The target was a TPR repeat from Chlorobiaceae, with this sequence: MSGSVQFSTAILLLTLLLTAAEPAAGPLTAEEYYLSGKAKYHLKDYTGAIEDYNRAIELAPEVAKFFGSRGAAKRKLGDKRAAIADAQQAARLGDRQAQRILRFFGYDW

The starting binder was an antibody Fv, numbered sequentially along each chain (H: for heavy, L: for light, no prefix for the target): VH: QVQLVQSGAEVKKPGASVKVSCKAFGYTFTLGQIHWVRQAPGQGLEWVGWIDADSGVTRYAQKFQGRVTMTRDTSISTAYMELSRLRSDDTAVYYCARAKEFYFLDALDYWGQGTMVTVSS VL: DIQMTQSPSSVSASVGDRVTIACQASQSVHSFVNWYQQRPGKAPQLLIYKASNLQSGVPSRFSGSGSGTDFTLTINSLQPEDFATYYCQQDWSETHTFGGGTKLEIK

All structures and binding outcomes here were computed, not measured.

In round 1, with H to S at position L:30, the binder was expected to bind more tightly. The histidine had only grazed the target's Y107, whereas serine formed a hydrogen bond with it. A short polar side chain probably suited the tyrosine's hydroxyl better than a ring did. This variant became the parent sequence.

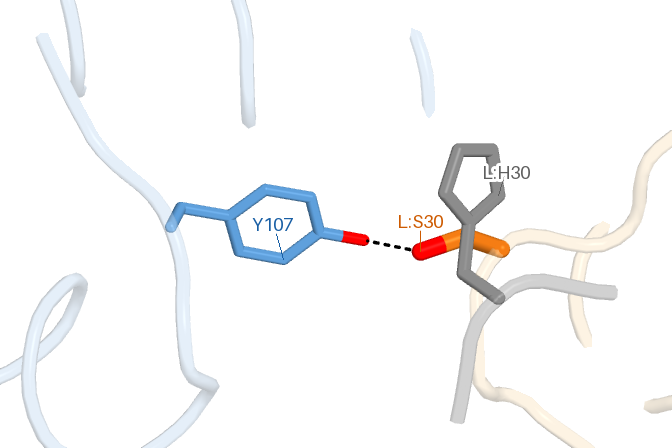
H to S at position L:30, with the old side chain in gray, the new one in orange and the target's Y107 in blue. Only one of the repeated predictions is pictured each time, with dashes for its possible hydrogen bonds; only those that persist from model to model count as bonds in the text.

Round 2 applied Q to R at position H:33 and F to W at position L:32, and predicted binding was greatly reduced. The glutamine had brushed R75, and the phenylalanine had rested against K80, I84 and Y107. No reliable complex emerged. An arginine near R75 may have caused repulsion, but the mutations were not tested separately, and both were dropped.

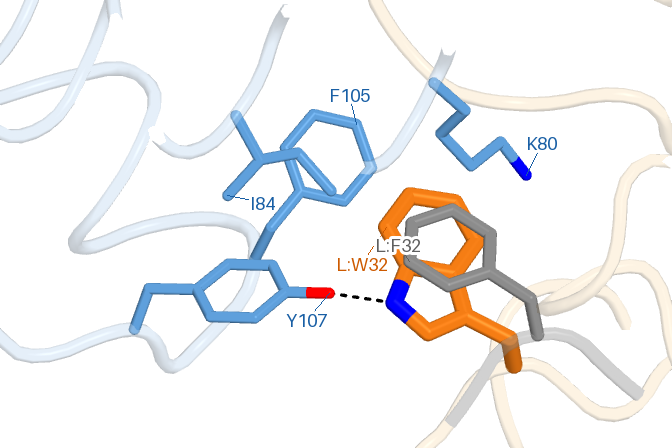
F to W at position L:32, with target residues K80, I84, F105 and Y107.

The round 3 variant, with R to M at position H:59, F to E at position H:104 and E to D at position L:94, was predicted to engage the target far less strongly than the parent sequence. H:R59 had hydrogen-bonded to the backbone of L77, L:E94 had leaned on G78, and H:F104 had nestled among K80, A83, I84, I101 and F105. Burying a charge in that largely hydrophobic pocket was a plausible cause, though the variant could not be placed with confidence. It was discarded.

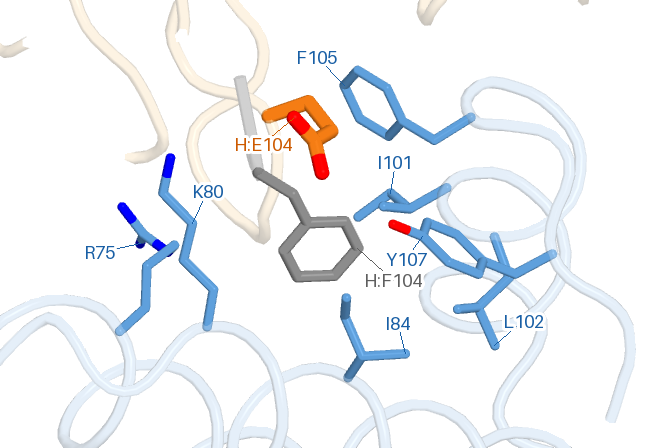
F to E at position H:104, among target residues including K80, I84, I101 and F105.

Round 4 paired D to N at position H:106 with S to D at position L:30, which greatly strengthened the predicted interaction. H:106 traded salt bridges with R75 and K80 for a hydrogen bond to K80, while L:D30 kept the bond to Y107 and also lay against it. Nearby, H:F104 gained contact with R75 and H:Y103 bonded to Q97, although H:Y103 and H:L105 lost their backbone bonds to R75. A closer fit at Y107 or a lower cost of burying a neutral amide could have helped. Both mutations were carried forward.

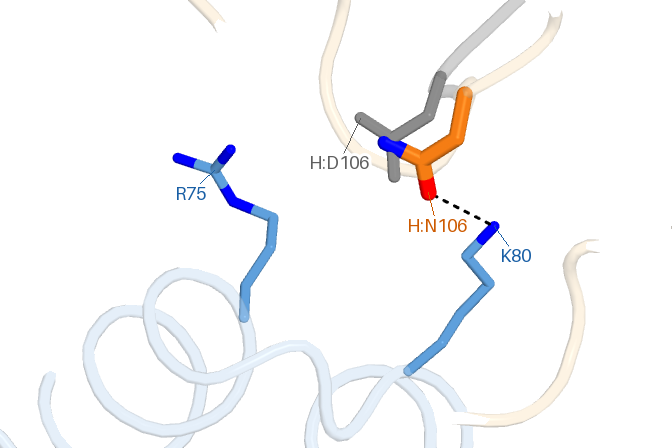
D to N at position H:106, beside the target's R75 and K80.

With Y to Q at position H:103 in round 5, the binder was expected to bind about as tightly. Glutamine gave up the hydrogen bond to Q97 but still lay against I101 and F105, suggesting that neither that bond nor the ring was essential. The parent sequence kept its tyrosine.

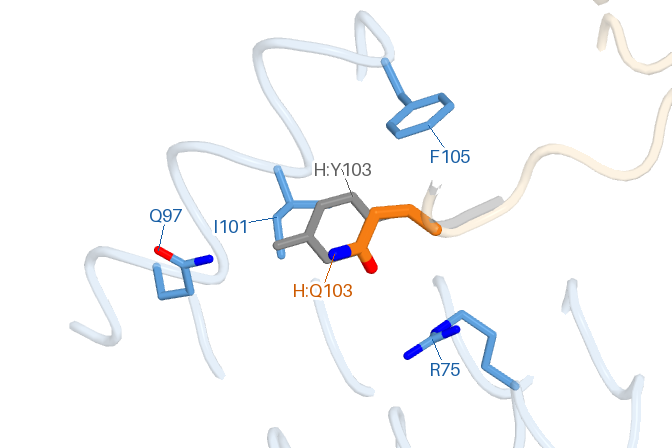
Y to Q at position H:103, with target residues R75, Q97, I101 and F105.

Round 6 applied F to Y at position H:102, F to W at position L:32 and E to P at position L:94, and predicted binding was enhanced. H:102 stayed against the target's F104 and F105. The larger L:W32 retained K80 and I84, reached F105 and hydrogen-bonded to Y107, something a phenylalanine ring lacks the donor to do. Proline hardly touched G78, but it removed a negative charge near D79. Any of these might have contributed, and all three entered the parent sequence. Tryptophan's fit here also cast suspicion on H:R33 in round 2.

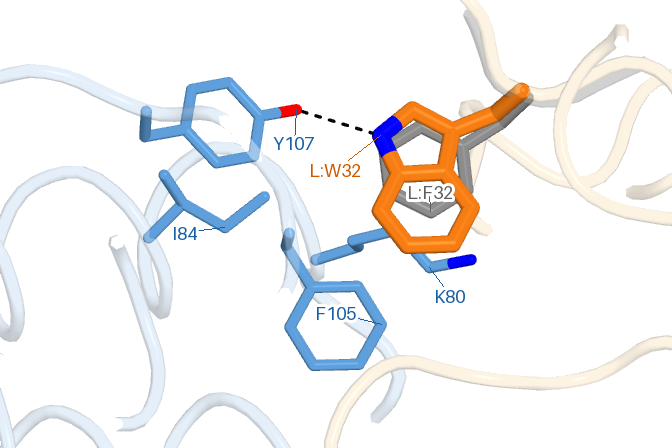
F to W at position L:32, alongside the target's K80, I84, F105 and Y107.

The round 7 variant, with E to T at position H:101, Y to F at position H:103 and N to D at position H:106, was predicted to engage the target about as strongly as the parent sequence. H:101 made no lasting contact either way, and phenylalanine preserved the tyrosine's contacts. Aspartate restored the salt bridges to R75 and K80 with no net gain for the variant. That hinted that L:D30 had mattered in round 4, though the accompanying mutations left this uncertain. None was kept.

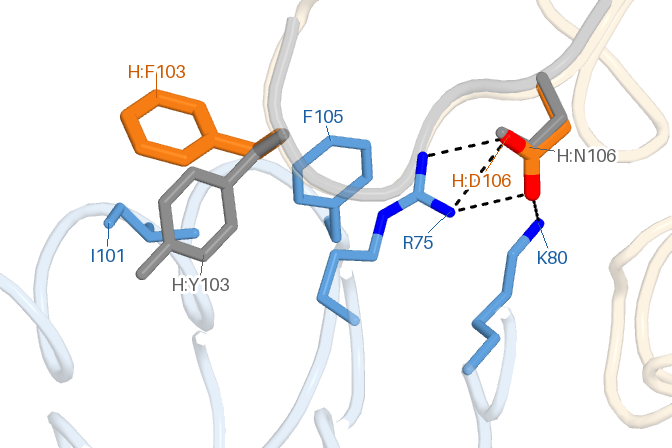
Y to F at position H:103 and N to D at position H:106, with target residues R75, K80, I101 and F105.

The thing to know about round 8, P to L at position L:94, was that it left the predicted interaction essentially alone. Proline had skimmed G78, while leucine settled against D79. A hydrocarbon side chain presumably had little to gain from an acidic neighbor, and proline stayed.

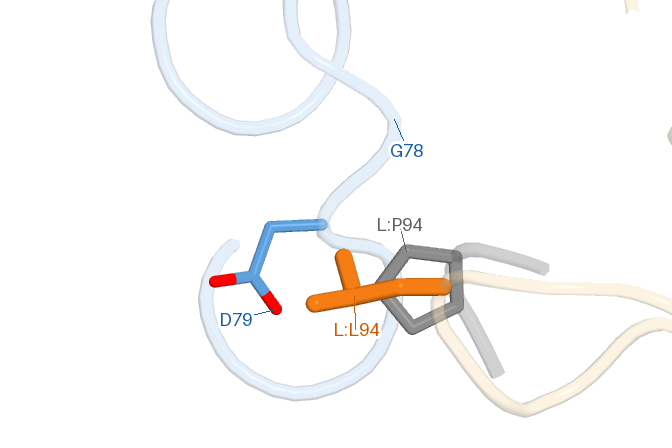
P to L at position L:94, near the target's G78 and D79.

With F to W at position H:104 and W to D at position L:32 in round 9, the binder was expected to bind far less tightly. Both original rings had pressed against K80, I84 and F105, and the variant yielded no trustworthy structure. Tryptophan may have overfilled the pocket, or aspartate may have left a hydrophobic surface facing a charge. Neither was retained.

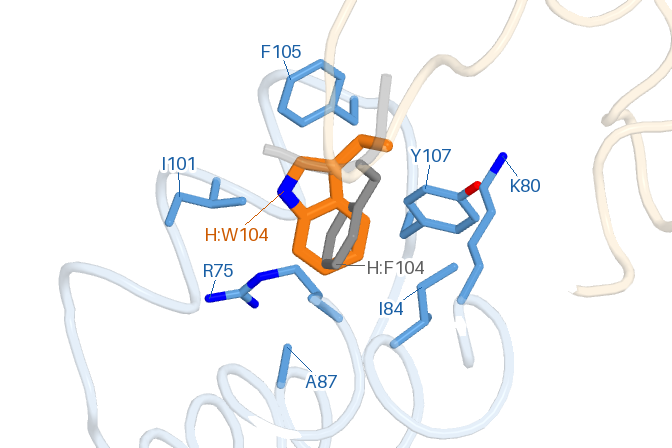
F to W at position H:104, among target residues including K80, I84, A87, I101 and F105.

Round 10 applied Y to F at position H:102, and predicted binding was maintained. Either ring lay against the target's F104 and F105, so the hydroxyl appeared dispensable. This pointed to the light-chain mutations as the likelier source of the gain in round 6. The parent sequence was unchanged.

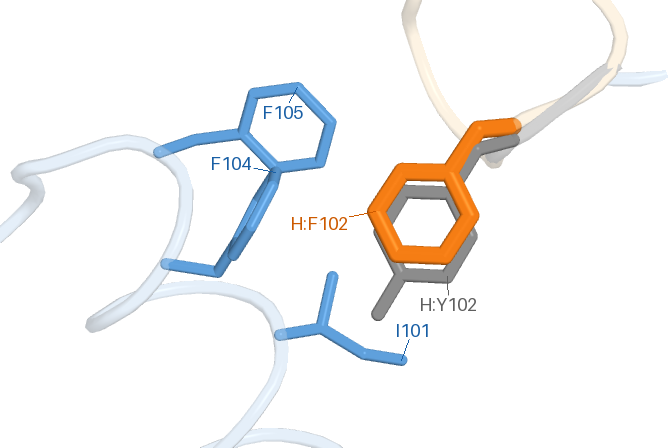
Y to F at position H:102, with target residues I101, F104 and F105.

The round 11 variant, with S to I at position H:55 and Y to F at position H:103, was predicted to engage the target less strongly than the parent sequence. Both positions kept their contacts, with H:55 still beside K44 and Y46. However, H:D52 lost its salt bridge to K76, and H:V57 came away from Y46. Since H:F103 had been tolerated in round 7, the bulky, branched isoleucine had probably disturbed its own loop. The pair was set aside.

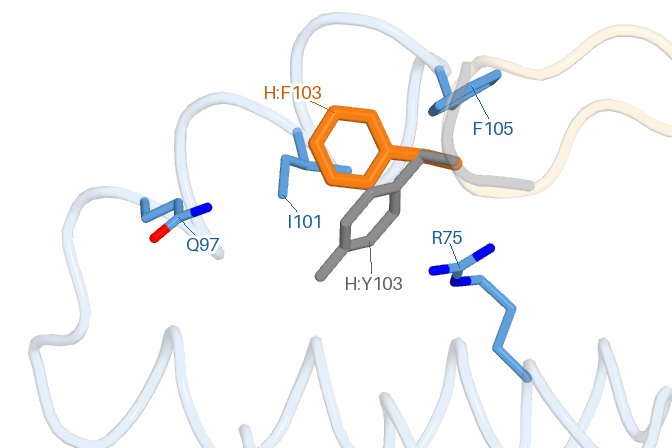
Y to F at position H:103, with target residues R75, Q97, I101 and F105.

Round 12 combined L to D at position H:31, N to D at position H:106 and W to F at position L:32, which weakened the predicted interaction. H:31 had no stable contact before or after, and H:D106 regained its salt bridges. The smaller ring at L:32 lost F105 and the hydrogen bond to Y107, and H:Y102 also slipped off F105. Losing tryptophan seemed the likeliest cause, although it was not isolated. The parent sequence stood.

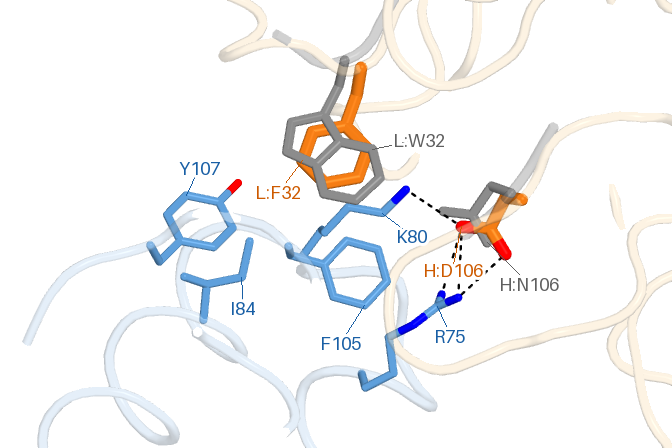
W to F at position L:32 and N to D at position H:106, with target residues R75, K80, I84, F105 and Y107.

With N to G at position H:106 in round 13, the binder was expected to bind less tightly. Asparagine had hydrogen-bonded to K80, which glycine scarcely reached. Asparagine and aspartate could each offer that lysine a side-chain oxygen, so the position seemed to need a polar partner for it. Glycine may also have loosened the loop, and it was not adopted.

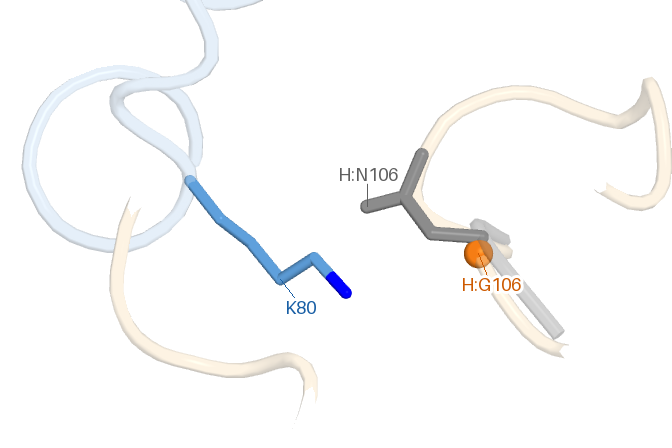
N to G at position H:106, beside the target's K80.

Round 14 applied Y to E at position H:103, and predicted binding held roughly steady. Glutamate preserved both the backbone hydrogen bond to R75 and the contact with I101 and F105. Given the results with glutamine and phenylalanine, a side chain long enough to lie along this surface was apparently sufficient. Tyrosine remained in the parent sequence.

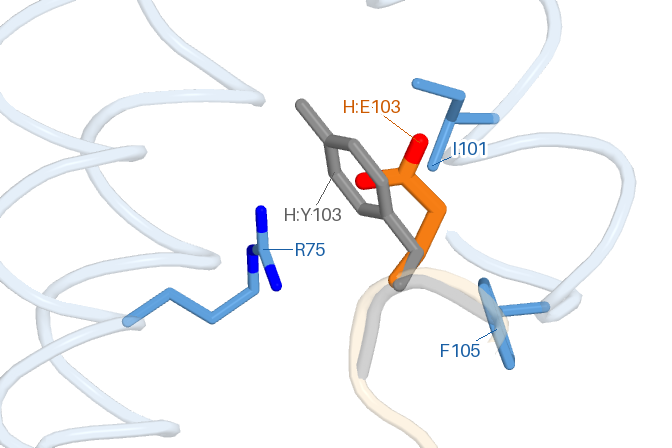
Y to E at position H:103, with target residues R75, I101 and F105.

The round 15 variant, with D to Q at position H:54, W to E at position L:32 and D to Y at position L:91, was predicted to engage the target far less strongly than the parent sequence. H:D54 had formed a salt bridge with K44, while L:D91 had held K80 through a salt bridge and a backbone hydrogen bond. Removing those charges along with the ring at L:32 plausibly cost too much, but there was no dependable model to show which loss mattered most. All three were rejected.

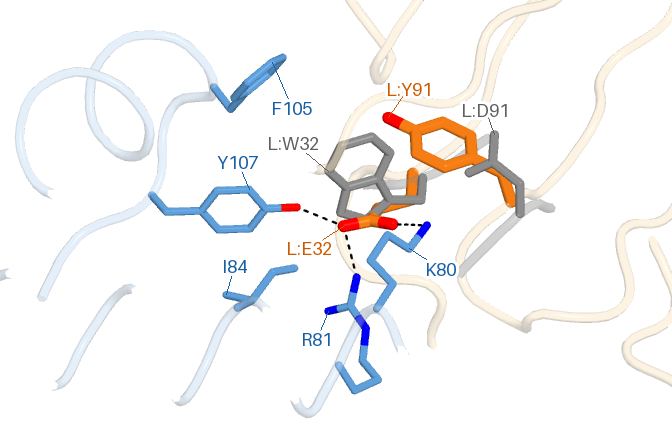
W to E at position L:32 and D to Y at position L:91, with target residues K80, R81, I84, F105 and Y107.

Round 16 paired N to G at position H:106 with D to N at position L:91, which greatly weakened the predicted interaction. Both original side chains had held K80, and the variant had no convincing bound arrangement. Glycine alone had done less damage in round 13, so the charge on L:D91 probably mattered, at least once H:106 could no longer bond to the lysine. Neither mutation was kept.

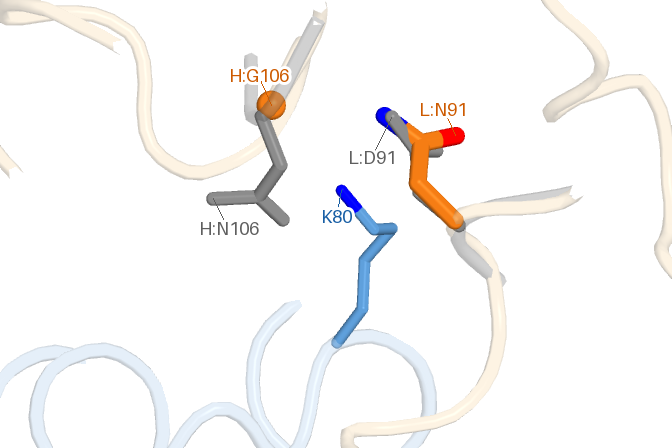
D to N at position L:91 and N to G at position H:106, around the target's K80.

The best design overall came from round 6 and differed from the start by H:Y102, H:N106, L:D30, L:W32 and L:P94. Its interface was modelled with confidence, and it was predicted to bind far more tightly than the starting binder.

Its sequence was: VH: QVQLVQSGAEVKKPGASVKVSCKAFGYTFTLGQIHWVRQAPGQGLEWVGWIDADSGVTRYAQKFQGRVTMTRDTSISTAYMELSRLRSDDTAVYYCARAKEYYFLNALDYWGQGTMVTVSS VL: DIQMTQSPSSVSASVGDRVTIACQASQSVDSWVNWYQQRPGKAPQLLIYKASNLQSGVPSRFSGSGSGTDFTLTINSLQPEDFATYYCQQDWSPTHTFGGGTKLEIK

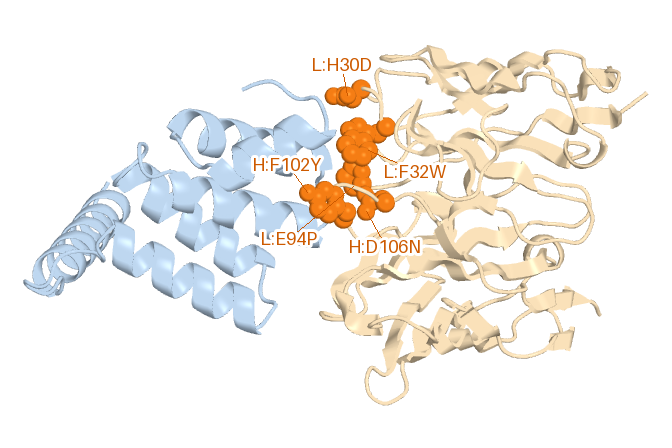
The whole final complex, with the target in pale blue, the binder in pale orange and the side chains that differ from the start as orange spheres.

Taken together, the predictions favored a binder that surrounded the target's K80 with polar partners and covered the neighboring hydrophobic helix surfaces with aromatic rings. For K80, that meant aspartate at L:91 and asparagine or aspartate at H:106. For the surface around I84, I101 and F105, it meant phenylalanine at H:104, tryptophan at L:32 and either phenylalanine or tyrosine at H:102. A short hydrogen-bonding residue at L:30, aspartate in the best design, suited Y107. The favored designs also kept H:D52 and H:D54 facing K76 and K44, with a small serine at H:55. There was more freedom at H:103, which accepted aromatic, amide and acidic side chains, and at L:94, where uncharged proline and leucine fared alike.

The predictions disfavored glycine at H:106. On the less certain evidence of combined mutations, they also argued against a charge or a larger ring at H:104, an acid at L:32, removing the charge at L:91, isoleucine at H:55 and arginine at H:33.